A phenylalanine near the end of the target chain sits in a short helix, flanked by a valine and an aspartate, with arginine-bearing loops nearby. This site belongs to a bacterial methyltransferase, and the binder is a nanobody. Every structure and binding outcome here is computed rather than measured.

Target sequence: MWRYEPNTFLNADCLPVMREIPDKFFQLAIVDPPYGIGNDGQKKKVRSNPKQSRKEHEQKDWDSKGIPGAEYFRELERISVNQIIWGGNYFVKHLKAGHKGWIIWDKGQRGLSMSDCEIAYTSFDCPTRIVTMNRVELLKEGTIHPTQKPAKLYEWILTNGYAKRGDRIIDTHAGSGSCPVACQRLRFEWYAIEIDKEYYTDADRRIQAEKAQLSVFDLI

Starting nanobody: QVQLQESGGGLVQAGGSLRLSCAASGGTDSIYRMGWFRQAPGKEREFVAASKVGTDSTYYADSVRGRFTISRDNAKNTVYLEMNSLKPEDTAVYYCAAEAIYVSSDYNPRVEDFWGQGTQVTVSS

A model of the two together, with the target as the first chain:
């Protein structure tokens, strides 16, 4: 028995909420959990953030560090038909090996190393796809989070074969709220969770602004 | 651009039934919700019923719940309003409406509402 209304944003720890969700209730999960290591995969890049330690590949107390463990990935797969997992290259021990259905966000810089892209695992049996959206121009627009992905990136996902009308979509790590914002704009049914109160408050403000965009059907 | 064509209105005695149809054309892949509103003489336009594309979600005004049924034929891009147990207070011009969602090449979606011309339903006592 699921107790939350559609288009609901929760300030909560995602795992307890996920345990209440029926098997395959969501057609699609689009998630961006913390990776725990730098983009090169070998060096701690932020020493003041203990949640980002390089020794976090083991099953340690990840609640204090924020990095998802085996139970999270089991529950994610249980509650959703398909998954899109940003940073999936850092979670491969929890994901299907040898899988080809990746998304590459090309941040628009061609003369630099491939570290200027972000990679998502998908559960879809499809070729790897590249989407180009210029990171420098996005940063000039005033991002509020160090790792913010643009809502346009999620709009691309939702309109390019990963979602169908009627799909229920969950984001267990909403961060800046770009996924629920994109879902709201495109009128997909969404559910989002963010544990950090400040990120939740900022993202909720973005989401409420999108909900204020009315149609005659919204006034009923 | 979405275009809506209503049909099926007319005169019927109280207690009777009518079926309204609304055929959509011109960009129907963009339609998210379709439904019916009505306007009686001297009154404001009011919601009657709505359906979401891609789901079996339906919505009804309290005044018509249990008497009216909205349905959809996806192959024909047509929504129907089956009106049973009609009352004189159901007399109105019935308008089909659609909410469409447009995604431009820059992935900046816009929502737009579209209306049909209306069809008269008259319920005599």
């Amino acid at each position: 028995m699921w107790r939350y209304e559609p288009n609901t944003f929760l300030n909560a720890d995602c795992l307890p909420v996920m345990r209440e969700i029926p098997d395959k209730f969501f057609q699609l999960a689009i998630v961006d959990p913390p990776y725990g290591i730098g983009n090169d995969g070998q060096k701690k890049k932020v020493r003041s953030n203990p949640k980002q330690s390089r020794k976090e590949h083991e099953q340690k107390d990840w609640d204090s560090k924020g990095i998802p463990g085996a139970e999270y990935f089991r529950e994610l797969e249980r509650i959703s038909v398909n998954q899109i997992i940003w940073g999936g290259n850092y979670f491969v021990k929890h994901l299907k090996a040898g899988h080809k259905g990746w998304i590459i966000w090309d941040k628009g810089q061609r003369g630099l190393s491939m570290s200027d892209c972000e990679i998502a695992y998908t559960s879809f049996d499809c070729p790897t796809r590249i989407v180009t959206m210029n990171r420098v121009e996005l940063l000039k627009e005033g991002t509020i989070h160090p790792t913010q992905k643009p809502a346009k990136l999620y709009e691309w996902i939702l309109t390019n074969g990963y979602a169908k009308r009627g799909d229920r979509i969950i984001d267990t790590h909403a961060g800046s709220g770009s996924c629920p914002v994109a879902c709201q704009r495109l009128r997909f049914e969404w559910y989002a969770i963010e544990i950090d109160k400040e990120y939740y408050t900022d993202a909720d403000r973005r989401i409420q602004a999108e909900k204020a965009q009315l149609s005659v059907f919204d006034l009923i | 651009q979405v275009q809506l064509q209503e049909s099926g209105g007319g005169l019927v005695q109280a207690g009777g039934s009518l079926r309204l149809s609304c055929a959509a054309s011109g960009g129907t892949d963009s339609i998210y919700r379709m439904g019916w509103f009505r306007q009686a003489p001297g009154k404001e336009r009011e919601f009657v019923a709505a359906s979401k594309v891609g789901t079996d979600s339906t919505y009804y005004a309290d005044s018509v719940r249990g008497r009216f049924t909205i349905s959809r034929d996806n192959a024909k891009n047509t929504v129907y309003l089956e009106m049973n147990s009609l009352k004189p207070e159901d007399t109105a011009v019935y308008y089909c409406a659609a909410e469409a969602i447009y995604v431009s090449s820059d992935y900046n979606p816009r929502v737009e509402d579209f209306w049909g011309q209306g069809t008269q339903v008259t319920v005599s006592s």

Numbering is sequential along each chain and follows no antibody scheme. That phenylalanine, target Phe217, is surrounded by binder Arg33, Phe37, Ala50, Ala97 and Glu99. Each variant is compared with the working design, the best so far, which at first is the starting nanobody.

Would Glu99Tyr, in CDR3, be expected to raise or lower binding? Prediction: lower it, most likely. Binder Glu99 forms a salt bridge with target Arg187, hydrogen-bonds to Ser215 and rests against Phe217. The variant cannot be placed reliably on the target, perhaps because a bulky, neutral ring cannot fill that polar role.

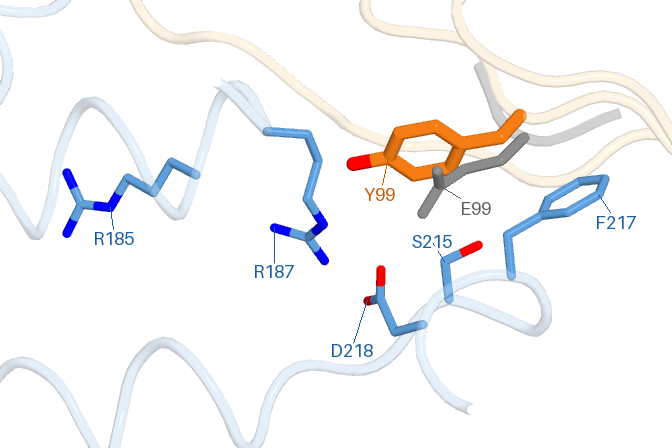
Glu99Tyr near target Arg187, Ser215 and Phe217, with the old side chain gray, the new one orange and target residues blue. The close-ups each come from a single predicted structure, whose polar contacts are dashed; the text goes by what most predictions agree on, which may be fewer bonds.

What is the expected outcome of Gly35Pro, in CDR1? Prediction: binding is likely impaired. Binder Gly35 only grazes target Phe217, and no dependable complex emerges with proline. Proline restricts the backbone and adds bulk, either of which could disturb the surface that receives Phe217.

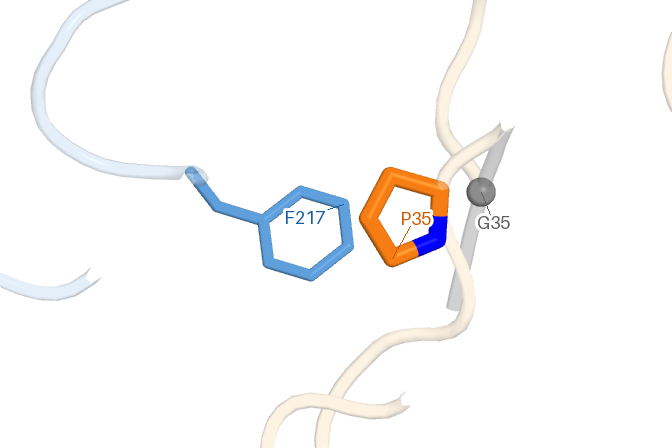
Gly35Pro laid onto the earlier design's pose, beside target Phe217.

Is binding worse or better with Val103Ile, in CDR3? Prediction: neither; it is about unchanged. Isoleucine keeps valine's contact with target Thr159 and also reaches Leu186. Elsewhere, a backbone hydrogen bond to target Lys152 appears while binder Phe37 leaves target Ile220, so the changes may offset each other.

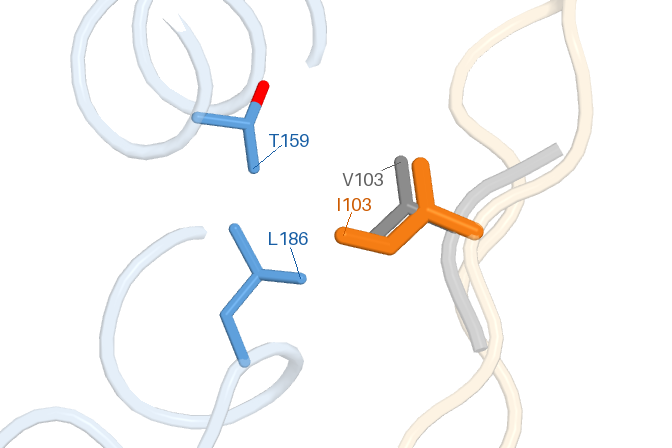
Val103Ile with target Thr159 and Leu186.

Does Arg33Ala, in CDR1, push affinity up or down? Prediction: neither direction, it seems. Binder Arg33 pairs with target Asp218 but also lies near the positive Arg187. Alanine removes both attraction and repulsion while still touching target Phe217, which may explain the even result.

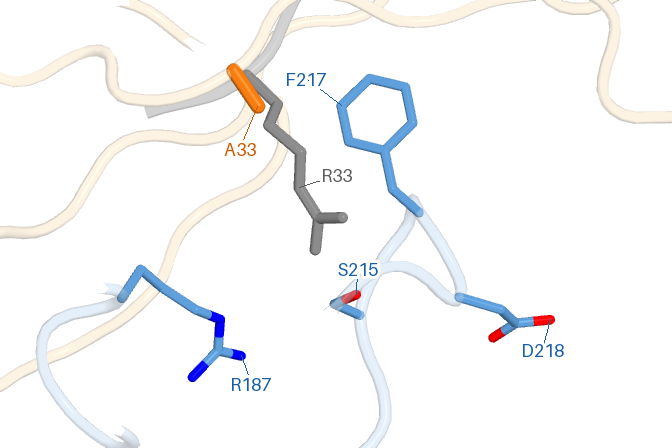
Arg33Ala with target Arg187, Phe217 and Asp218.

Does Asp113Gln, in CDR3, make a better, worse or equivalent binder? Prediction: equivalent. Aspartate hydrogen-bonds to target Ser215 and the backbone of Val216, whereas glutamine merely leans on Val216. Binder Glu99 loses its salt bridge to target Arg187 but escapes the like charge of Asp218, and binder Tyr32 gains a hydrogen bond to Arg187, possibly compensating.

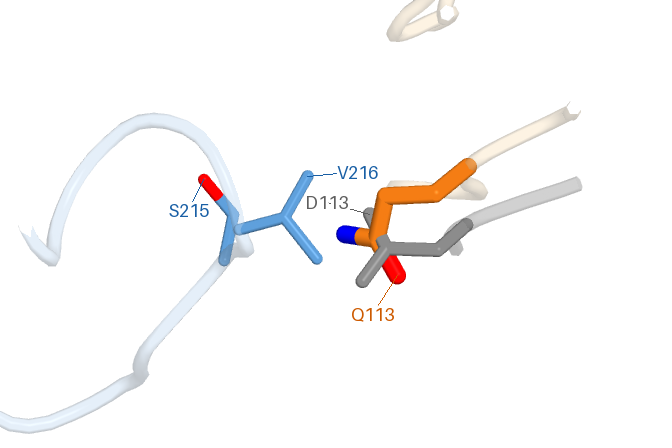
Asp113Gln with target Ser215 and Val216.

How does Arg33Gly + Gly35Thr affect the favourability of binding? Prediction: it goes down. Both original CDR1 residues border target Phe217, and the variant has no trustworthy binding arrangement. This pair alone cannot tell us which mutation is responsible.

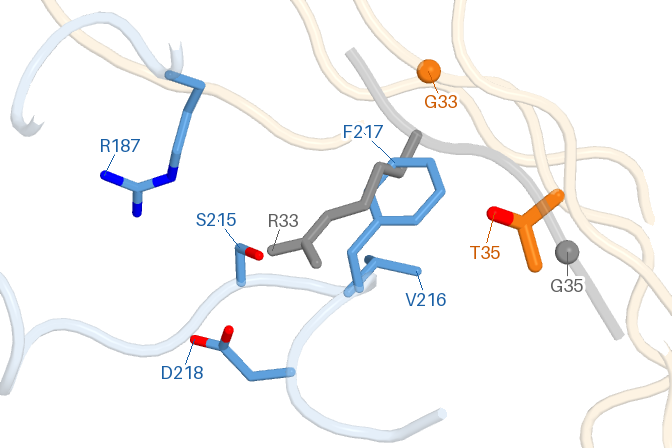
Arg33Gly + Gly35Thr with target Arg187, Val216, Phe217 and Asp218.

Would Arg33Gly alone raise or lower binding? Prediction: lower it, most likely. Again the complex is uncertain, so the threonine is not needed for a loss. Since alanine is tolerated here, losing the salt bridge to target Asp218 seems an insufficient explanation. Glycine may loosen CDR1 or leave too little against target Phe217.

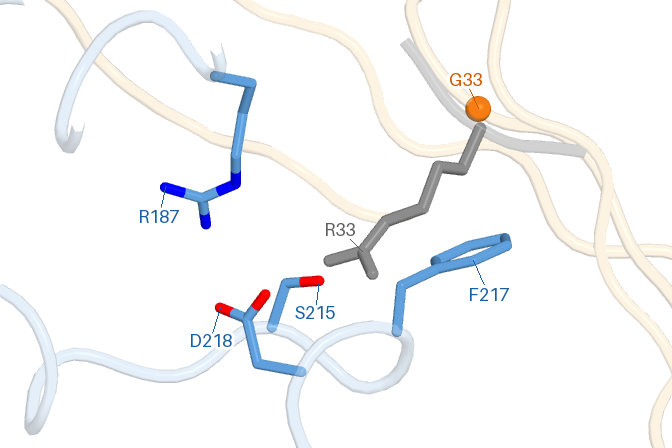
Arg33Gly with target Arg187, Phe217 and Asp218.

What outcome should we expect from Gly35Trp? Prediction: binding is likely impaired. The largest side chain replaces a glycine already within reach of target Phe217, and no convincing fit results. Together with the proline variant, this suggests there is little spare room here.

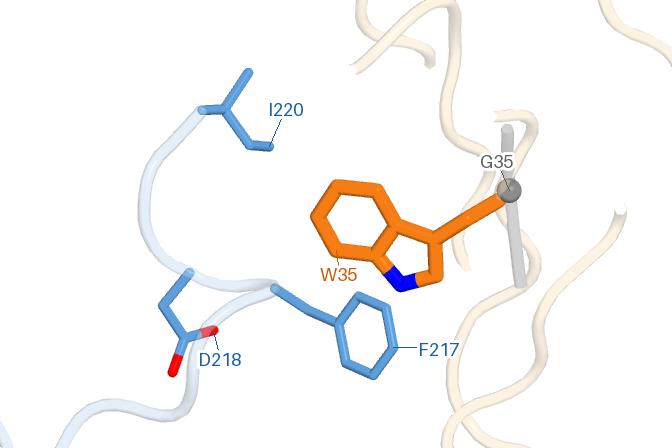
Gly35Trp with target Phe217, Asp218 and Ile220.

Is binding worse or better with Val111Ile, in CDR3? Prediction: about the same. Valine skims target Arg185, Arg187 and Ser215, while isoleucine settles against Arg187. The closer contact brings no evident benefit, and the starting nanobody remains the working design.

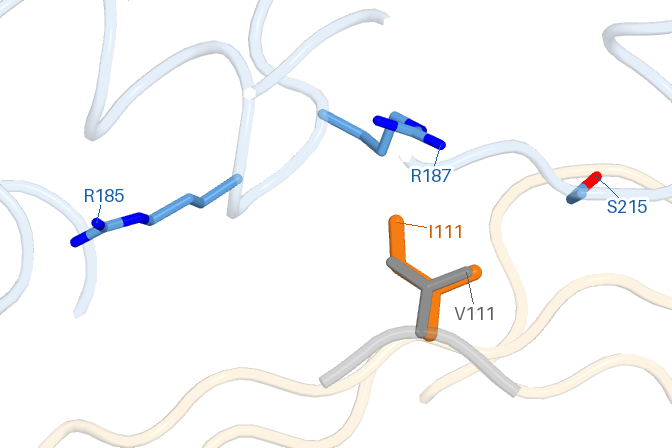
Val111Ile with target Arg185, Arg187 and Ser215.

Which way would you expect Asp113Leu to push affinity? Prediction: up. Leucine gives up aspartate's hydrogen bonds and lies against target Val216 and Phe217. Binder Arg33 gains a hydrogen bond to target Ser215, although binder Glu99 loses its salt bridge. Covering the two hydrophobic side chains plausibly outweighs the polar losses. Asp113Leu enters the working design.

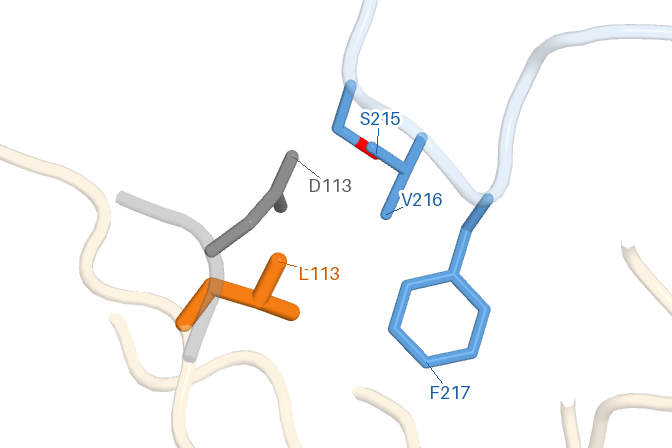
Asp113Leu with target Ser215, Val216 and Phe217.

Does adding Ile101Val, in CDR3, give a better, worse or equivalent binder? Prediction: a far better binder. Both side chains touch target Leu186 and Arg187, so the differences lie elsewhere. Binder Ser104 and Tyr107 gain backbone hydrogen bonds to target Lys152, and binder Val111 closes on target Arg187. Removing one carbon may let CDR3 seat more snugly. Ile101Val is carried forward.

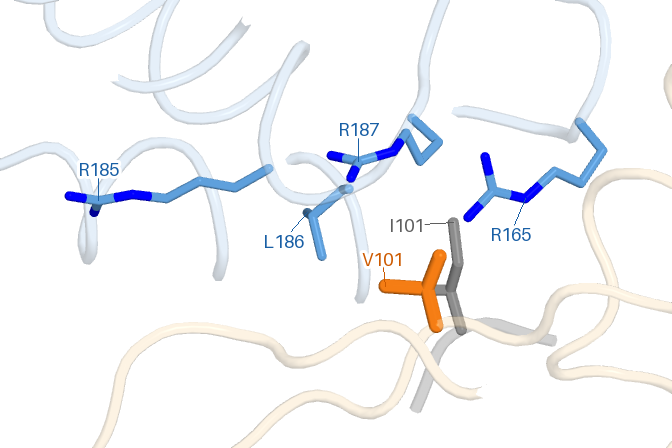
Ile101Val with target Arg165, Arg185, Leu186 and Arg187.

What does Tyr32Asn, in CDR1, do to the favourability of binding? Prediction: it goes down. Tyrosine lies against target Arg165 and Arg187 and hydrogen-bonds to the latter, whereas asparagine touches and hydrogen-bonds to Arg165 only. The backbone bonds to target Lys152 disappear, and binder Arg33 again approaches the like-charged Arg187. Any of these could contribute, and the working design keeps tyrosine.

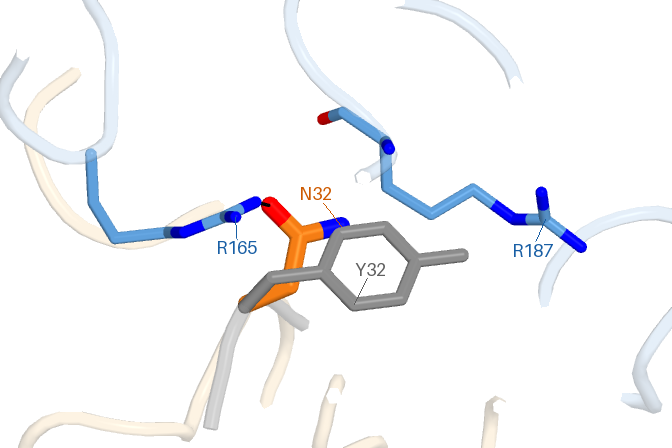
Tyr32Asn with target Arg165 and Arg187.

Would Tyr32Asn + Leu113Asp raise or lower binding relative to the working design? Prediction: raise it, most likely. Asn32 again bonds to target Arg165, and Asp113 recovers its hydrogen bonds to target Ser215 and Val216. Salt bridges form from binder Lys52 to target Glu189 and from binder Glu99 to target Arg187.

This variant differs from the preceding one only at position 113, so aspartate is preferred here, although leucine is preferred in the starting nanobody. A residue's value evidently depends on the rest of the design. Both mutations are kept.

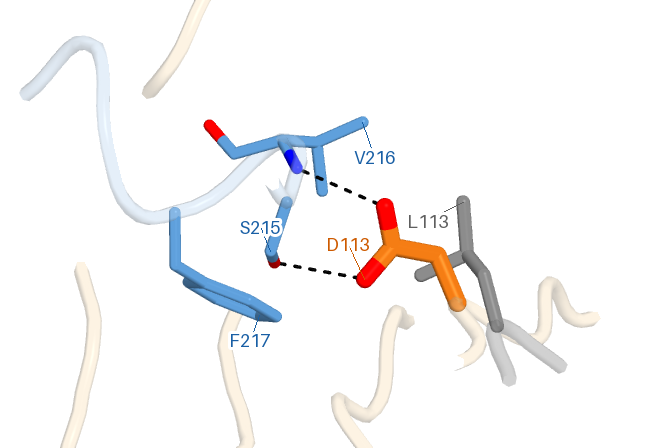
Leu113Asp with target Ser215, Val216 and Phe217.

What is the expected outcome of Asn32Phe? Prediction: binding is likely severely impaired. Phenylalanine cannot supply asparagine's side-chain hydrogen bond to target Arg165, and it also lacks tyrosine's hydroxyl. A polar group may matter beside these arginines, though without a reliable model of this complex that remains an inference.

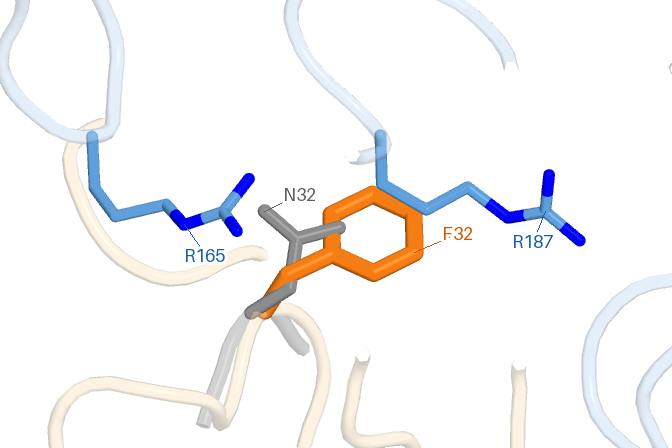
Asn32Phe with target Arg165 and Arg187.

Is binding worse or better with Arg33Thr? Prediction: far worse. Threonine still touches target Phe217 but loses arginine's hydrogen bond to that residue's backbone and its salt bridge to Asp218. Binder Lys52 also parts from target Glu189, and binder Asp113 loses its bond to target Ser215. Given that the starting nanobody tolerates alanine, either this polar network depends more on arginine or threonine's branched shape fits poorly.

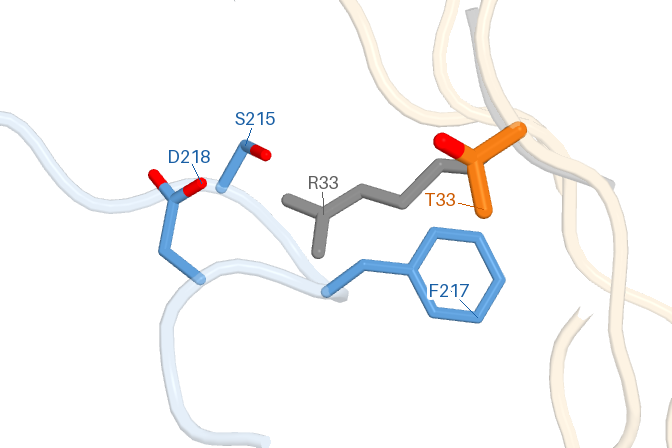
Arg33Thr with target Ser215, Phe217 and Asp218.

The best design overall is the starting nanobody with Tyr32Asn + Ile101Val, position 113 having returned to aspartate. It is predicted to bind far better than the start, and its interface is modelled with confidence.

Final nanobody: QVQLQESGGGLVQAGGSLRLSCAASGGTDSINRMGWFRQAPGKEREFVAASKVGTDSTYYADSVRGRFTISRDNAKNTVYLEMNSLKPEDTAVYYCAAEAVYVSSDYNPRVEDFWGQGTQVTVSS

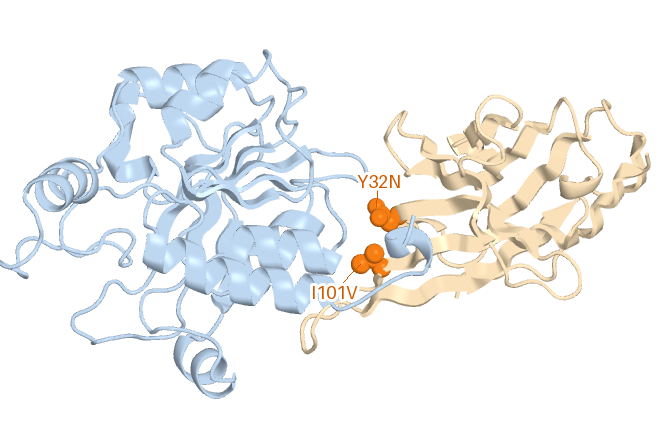
The whole final complex, with the target pale blue, the binder pale orange and the side chains changed by Tyr32Asn + Ile101Val as orange spheres.

Against this target, the predictions favour a close-fitting, largely hydrophobic cradle for Val216, Phe217 and Ile220, supplied by binder Phe37, Phe47, Ala50, Ala97 and Trp115, with glycine kept at 35. Along CDR3 they favour valine over isoleucine at 101, against target Leu186 and Arg187, with the loop's backbone reaching target Lys152. Slightly larger side chains at binder 103 and 111 offer no clear gain.

Around that core, the predictions favour polar partners: binder Asn32 for target Arg165, Arg33 for target Asp218, Lys52 for target Glu189, Glu99 for target Arg187 and Asp113 for target Ser215. Binder positions 32 and 113 are best judged together, since asparagine comes out ahead with aspartate but not with leucine. The choices predicted to weaken binding, and so to avoid, are proline or tryptophan at 35, glycine or threonine at 33, phenylalanine at 32 and tyrosine at 99.